Researcher: The target is a rhodanese domain-containing protein from the PVC group, or possibly one domain of it: MIDPSWEVDVPSVMEMKSVRMIDIRTADEVAFAPLAGEHEHIPMDRLLNEPEAIHPDEVTILVCAAGIRSGMATEWFRKQGVDSVYSLIGGQPVWNQIYTMN

The starting nanobody, numbered sequentially along its chain, is: DVQLVESGGGLVQPGGSLRLSCAASESSISPYVMAWYRQGPGEQRELVAVITIKGDPLYADSVKGRFTISRDNAKNMVYLLMSNLRPEDTAVYYCNRLGHEPWGQGTQVTVSS

Here is the predicted structure of the unmutated complex.
């Protein structure tokens, strides 16, 4: 289990005024079930190869299908001193469910 | 594209160890992030471990401290050393380019007394 302080739930993210959302799922997953709302798409393998895409000055939320991939990636960034990255609890399905209610 | 063949699975008692191998052909794995996935009976395929191009490992919480992913680019191989195996580790294990098609046949790991 990653440090709980590196995870955020959907309601907390929706209250943030300045947050960057990155969908790290594969292109096929995104095509099948797009992430709702404003976001960027950077598949996990690309993100791990180009870690400079994450800026330490920006709060960045990583989103995947269930939180496993985003948790792994968040931990990897945190080990390198990038403290601005968080993993979204529940992933794309929970985000979409709550987003469409609002 | 890279063709991947998994091997090394088998029947093992709880607490035992296995080393899975992934032999790549047609292309080198060296430019790719590589991963191990597993799929248990009636379950969706889940990511277990990732190894970056530079060799940094990442693990799912369920396997941390028990599994070790490694790569040998010169031999075009990826490995998964599994220790202290549990019944819930029973699955078909797949080596893959972090979710990209195609998938291999996988190798069955069964942890049972």
């Amino acid at each position: 289990m990653i440090d709980p302080s590196w995870e955020v739930d959907v309601p907390s993210v929706m209250e943030m005024k300045s947050v960057r959302m990155i969908d790290i799922r594969t292109a096929d997953e995104v095509a099948f079930a797009p992430l709702a709302g404003e976001h960027e798409h950077i598949p996990m393998d690309r993100l791990l190869n180009e870690p400079e895409a994450i800026h330490p000055d920006e709060v960045t939320i990583l989103v995947c299908a269930a939180g496993i991939r985003s948790g792994m990636a968040t931990e990897w960034f945190r080990k390198q001193g990038v403290d601005s990255v968080y993993s979204l609890i529940g992933g794309q399905p929970v985000w979409n469910q709550i987003y469409t209610m609002n | 594209d890279v063709q991947l063949v998994e091997s090394g699975g088998g029947l093992v008692q709880p607490g035992g160890s296995l080393r899975l191998s992934c032999a790549a052909s047609e292309s080198s794995i060296s430019p790719y992030v590589m991963a191990w996935y597993r799929q248990g009976p009636g379950e969706q395929r889940e990511l277990v471990a990732v190894i970056t191009i530079k060799g940094d490992p990442l693990y799912a919480d369920s396997v941390k401290g028990r599994f070790t992913i490694s790569r040998d680019n010169a031999k075009n191989m990826v490995y998964l050393l599994m220790s202290n195996l549990r019944p819930e580790d029973t699955a078909v294990y797949y080596c893959n380019r972090l979710g990209h098609e195609p998938w291999g046949q996988g190798t069955q790991v069964t942890v049972s007394s």

Modeller: Every structure and every change in binding here is a computed prediction that no measurement has confirmed.

Researcher: In the first trial, how does L58M, in the binder's CDR2, look for binding?

Modeller: Unremarkable, with predicted binding about unchanged. Leu58 lies against the target's helical residues Leu48, Met72 and Trp76, and methionine covers the same patch, although the binder's Val50 loses its contact with Met72. One sizeable hydrophobic side chain apparently substitutes for another. The starting sequence remains the working design.

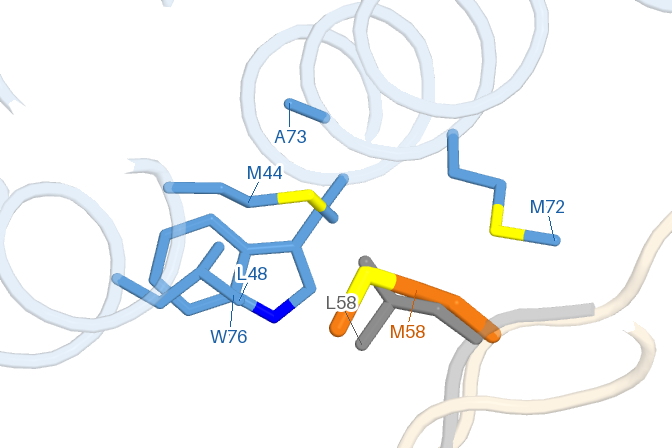
L58M near the target's Leu48, Met72 and Trp76, with the old side chain gray, the new one orange and target residues blue. Dashes in these pictures mark polar contacts in a single prediction; the text follows the consensus of the predictions, so the two can differ.

Researcher: Does the G99L variant, altered in CDR3, bind more tightly than the working design?

Modeller: No, it is predicted to bind less tightly. Gly99 only grazes the target's loop residue Thr26, whereas leucine presses against Thr26, Pro43 and Met44. The added contact brings no benefit, perhaps because a bulky nonpolar group suits this spot poorly, with the target's charged Arg69 nearby. Glycine stays.

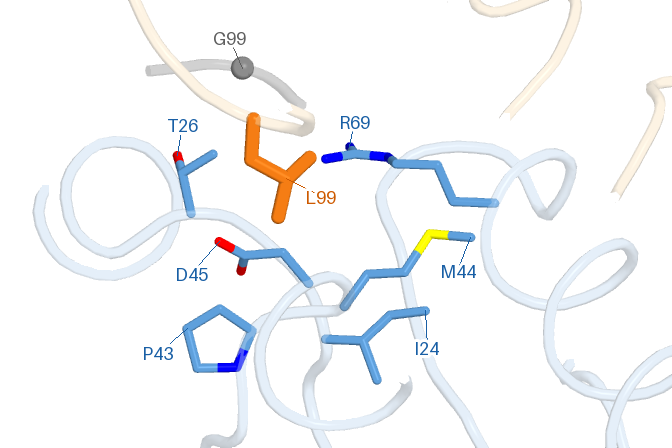
G99L with the target's Thr26, Pro43, Met44 and Arg69.

Researcher: If the working design acquires H100R, also in CDR3, which way would binding move?

Modeller: Sharply downward, most likely. His100 just brushes the target's Asp45. Arginine could in principle pair with that acid, but it makes no consistent contact with the target. So small a change in contacts does not explain so large a loss. The replacement is dropped.

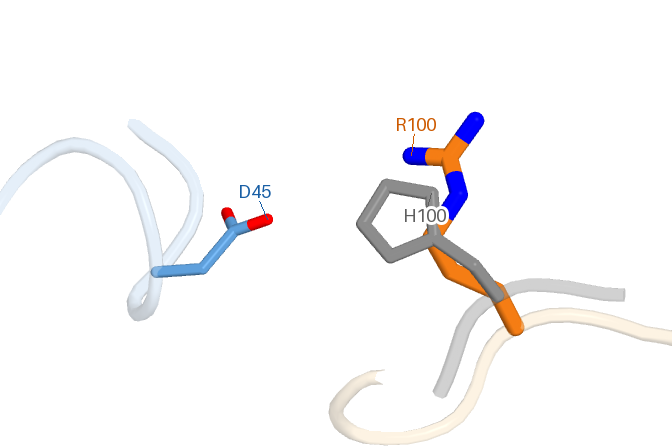
H100R beside the target's Asp45.

Researcher: Will the target be bound less tightly after V50A, in CDR2?

Modeller: No, about equally tightly in the prediction. Val50 rests on the target's Met72, which the shorter alanine scarcely reaches. Meanwhile, the binder's Val33 gains contact with the target's Leu48, and its Leu47 with Met44. These may compensate for the trimmed side chain. With no net gain, the working design keeps valine.

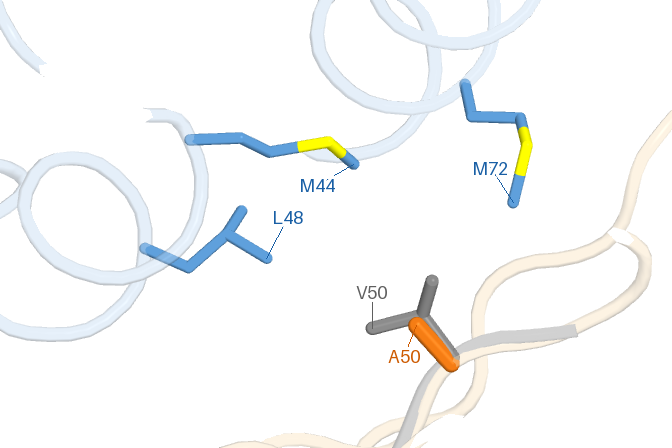
V50A with the target's Met44, Leu48 and Met72.

Researcher: Does binding rise after L98F, in CDR3?

Modeller: No, it is predicted to fall. Leu98 sits against the target's Met44 and Asp45. Phenylalanine keeps those contacts and extends to Arg69, so it remains hydrophobic and touches more of the target. The contacts give no clear cause, though a flat, rigid ring may fit the space less well than branched leucine. Leu98 stays.

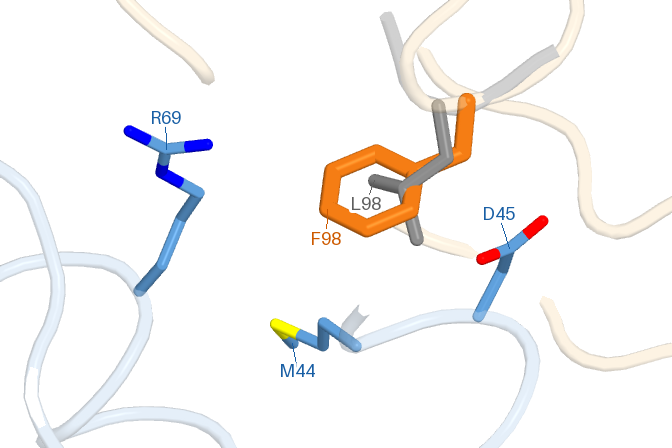
L98F with the target's Met44, Asp45 and Arg69.

Researcher: Is D56I, in CDR2, expected to increase affinity?

Modeller: No; a large decrease is expected. Asp56 has only glancing contact with the target's Trp76, and with isoleucine the binder can no longer be placed reliably on the target. A hydrophobic residue might seem a natural neighbour for tryptophan, but aspartate may supply a polar interaction or support the loop's shape. The replacement is set aside.

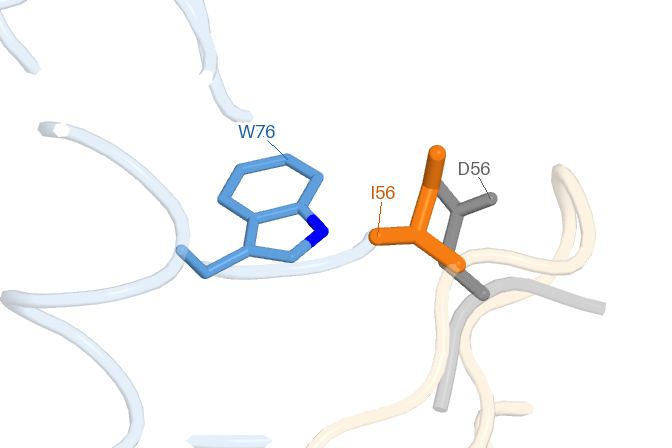
D56I beside the target's Trp76.

Researcher: How does L58Q look for binding?

Modeller: Very poor; predicted binding deteriorates greatly. Leucine covers the target's Leu48, Met72 and Trp76, while the glutamine variant has no dependable binding orientation. Glutamine is close in size to the tolerated methionine, so polarity is the likely problem. Burying an amide against this patch would cost it hydrogen bonds to water and offer little in return. Leu58 is retained.

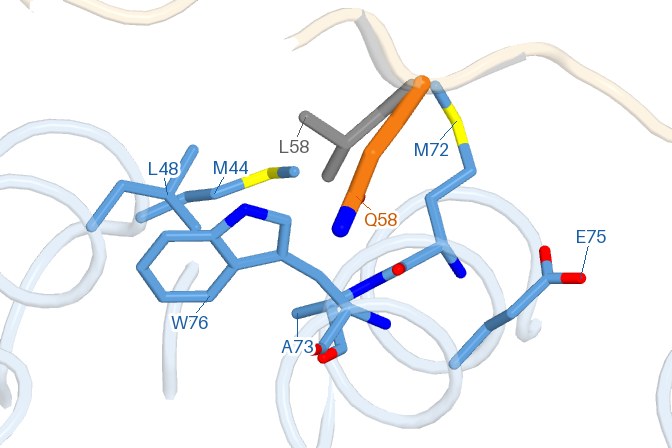
L58Q, with the variant laid onto the earlier design's pose, near the target's Leu48, Met72 and Trp76.

Researcher: Does the G99D variant bind more tightly than the working design?

Modeller: Yes, more tightly, according to the prediction. Where glycine hardly met the target's Thr26, aspartate settles against it and forms a salt bridge with Arg69. Elsewhere in the binder, Asp56 comes into fuller contact with Trp76, and Leu47 loses contact with Arg69. Since leucine at position 99 added contact yet fared worse, the benefit probably comes from matching the arginine's charge. G99D joins the working design.

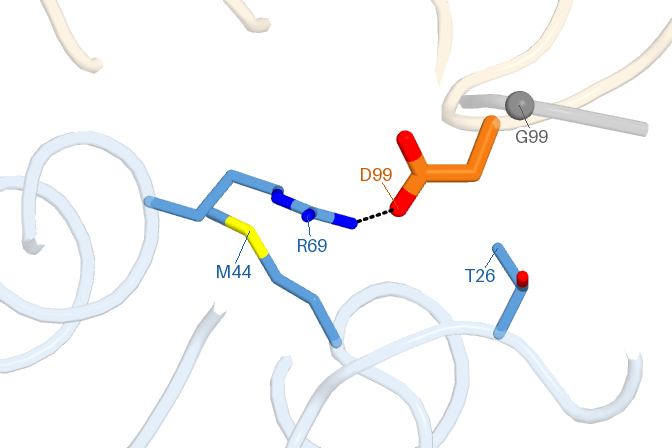
G99D with the target's Thr26, Met44 and Arg69.

Researcher: Suppose this working design acquires L58A. Where would binding go?

Modeller: Far downward, most likely. Alanine still touches the target's Trp76 but loses leucine's contacts with Leu48 and Met72. The binder's Lys64 gains close contact with the target's Glu75, which evidently does not compensate. Taken with methionine and glutamine, this suggests that position 58 needs both nonpolar character and enough length to span the patch. Alanine is not adopted.

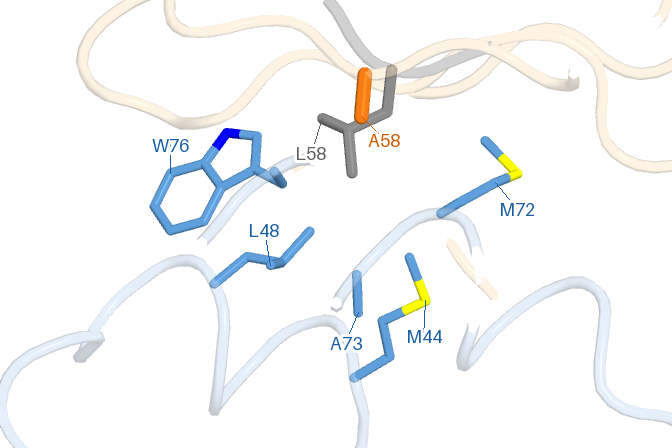
L58A with the target's Leu48, Met72 and Trp76.

Researcher: Will the target be bound less tightly after V50L?

Modeller: Yes, the prediction is for weaker binding. Valine contacts the target's Met72, and leucine reaches Leu48 as well. However, the binder's Thr52 and Leu58 both lose Leu48, and its Val33 loses the target's Asp45. The larger side chain seems to crowd out its neighbours, which fits with the smaller alanine being tolerated. Val50 stays.

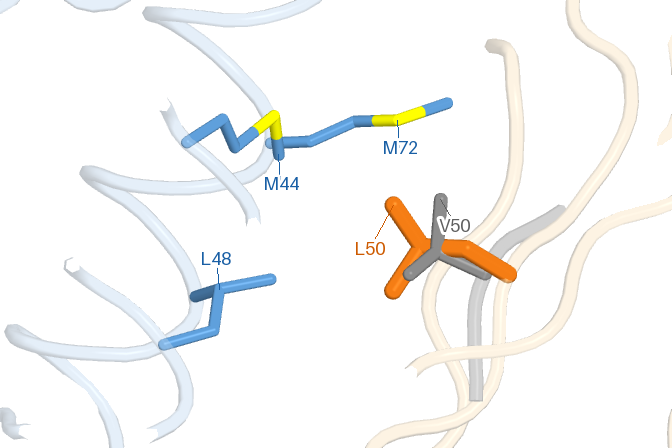
V50L with the target's Met44, Leu48 and Met72.

Researcher: Does binding rise after D56G?

Modeller: No, computed binding falls steeply. In the current working design, Asp56 lies against the target's Trp76 and hydrogen bonds to it. Glycine leaves only a faint touch, and the binder's Val50 also loses Met72. Neither removing the side chain nor making it hydrophobic is tolerated, so aspartate's polar group probably matters, whether for meeting Trp76 or for shaping CDR2. It is kept.

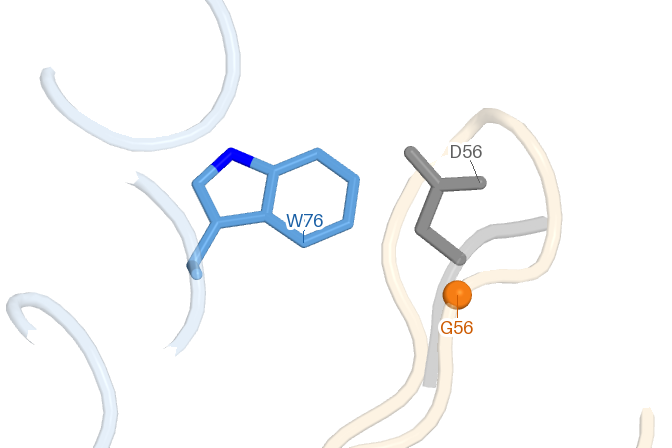
D56G beside the target's Trp76.

Researcher: Is T52Q, in CDR2, expected to increase affinity?

Modeller: No; a major decrease is expected. Thr52 nestles against the target's Leu48 and Trp76, but with glutamine no convincing arrangement of the complex emerges. Threonine is compact and offers a methyl group to those hydrophobic residues. A longer side chain ending in an amide may be too large, too polar or both. The working design keeps Thr52.

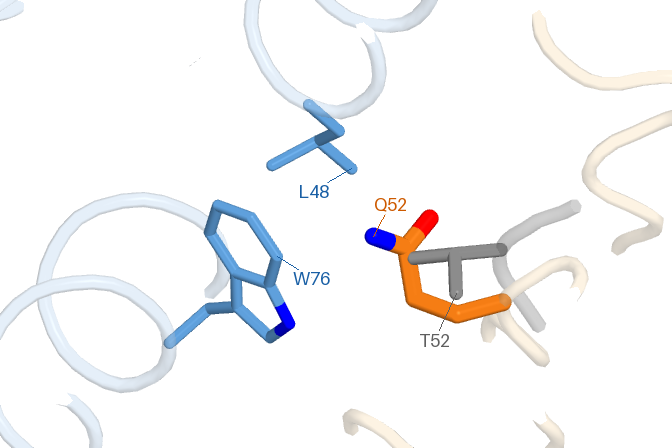
T52Q with the target's Leu48 and Trp76.

Researcher: How does L58M look for binding now that Asp99 is present?

Modeller: Neutral again, with predicted binding essentially unchanged. Methionine preserves leucine's contacts with the target's Leu48, Met72 and Trp76, and the binder's Val50 again loses Met72. Tolerance for methionine therefore seems independent of the salt bridge in CDR3. Leucine remains in place.

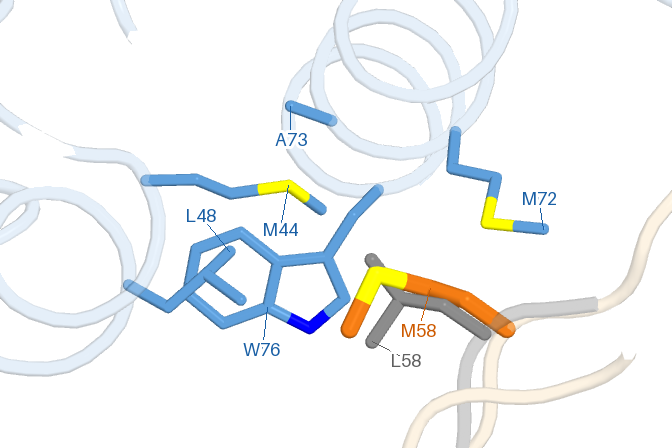
L58M with the target's Met44, Leu48, Met72, Ala73 and Trp76.

Researcher: Does the L98K variant bind more tightly than the working design?

Modeller: No, it is predicted to bind much less tightly. Leucine contacts the target's Met44 and Asp45, whereas the lysine variant's position on the target is uncertain. Pairing with Asp45 is conceivable, but lysine also brings a positive charge close to the hydrophobic Met44 and the like-charged Arg69, which may cost more. The replacement is discarded.

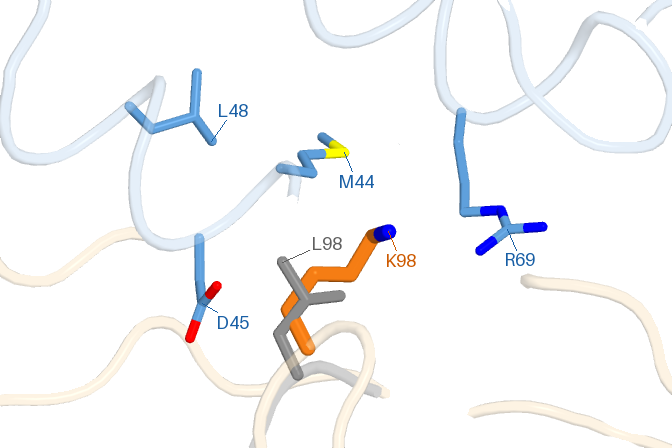
L98K with the target's Met44, Asp45, Leu48 and Arg69.

Researcher: If the working design acquires L98A, which direction would binding take?

Modeller: Strongly downward, most likely. Again there is no trustworthy placement of the binder. Alanine adds no charge, so losing leucine's bulk against the target's Met44 and Asp45 appears damaging in itself. With phenylalanine and lysine also unfavorable, the site seems to want a medium-sized aliphatic side chain. Leu98 is retained.

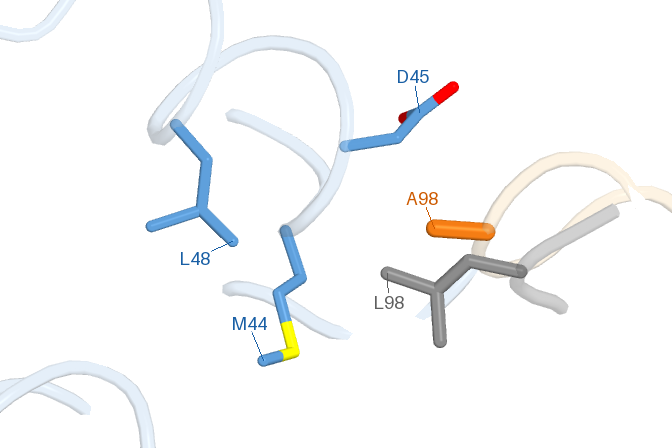
L98A with the target's Met44, Asp45 and Leu48.

Researcher: Will the target be bound less tightly after I53T, in CDR2?

Modeller: No, more tightly, by the prediction. Ile53 leans on the target's Asn49, a polar helix residue, and threonine forms a hydrogen bond with it. Both side chains branch near the backbone, but threonine's hydroxyl gives the asparagine a polar partner, which plausibly explains the gain. I53T enters the working design.

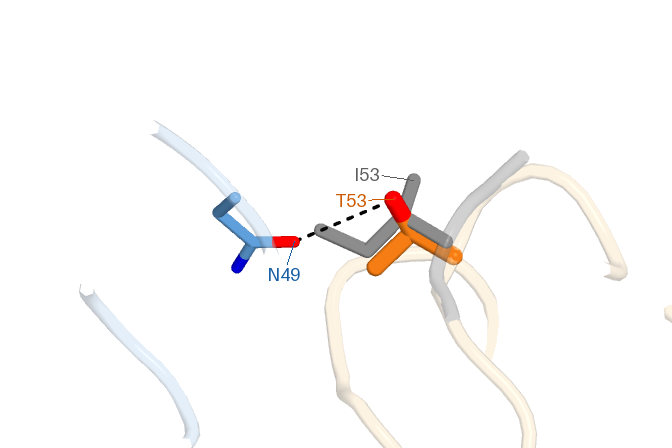
I53T beside the target's Asn49.

Researcher: Which design is best overall?

Modeller: The one carrying I53T/G99D, which has a confidently modelled interface and is predicted to bind far better than the start: DVQLVESGGGLVQPGGSLRLSCAASESSISPYVMAWYRQGPGEQRELVAVITTKGDPLYADSVKGRFTISRDNAKNMVYLLMSNLRPEDTAVYYCNRLDHEPWGQGTQVTVSS

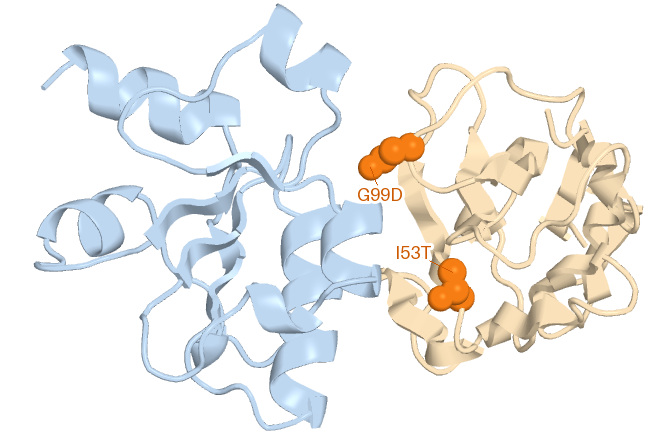
The whole final complex, with the target pale blue, the binder pale orange and the side chains changed by I53T/G99D shown as orange spheres.

Researcher: What does this target want from a binder?

Modeller: The predictions favor close hydrophobic cover on its helices, with matching polar groups alongside. The target's Leu48, Met72 and Trp76 are best served by leucine or methionine at binder position 58, compact threonine at 52, and valine or alanine at 50. Its Met44 and Asp45 favor leucine at 98.

Among the polar positions, the predictions favor aspartate at 99 for the target's Arg69 and threonine at 53 for Asn49. The binder's Asp56 and His100 are worth keeping, although neither is a prominent contact in the final model. Its Val33 meets the target's Asp45 and Leu48, and its framework contributes Leu47 against Met72, Lys64 in a salt bridge with Glu75, and Asp61 against Met1 and hydrogen bonded to the Ile2 backbone. None of these was varied, so their preferences are untested.

The predictions argue against shrinking binder positions 58 or 98, putting glutamine at 52 or 58, or introducing a positive charge at 98 or 100. They also disfavor extra hydrophobic bulk at 50, 98 and 99, where touching more of the target comes with weaker computed binding.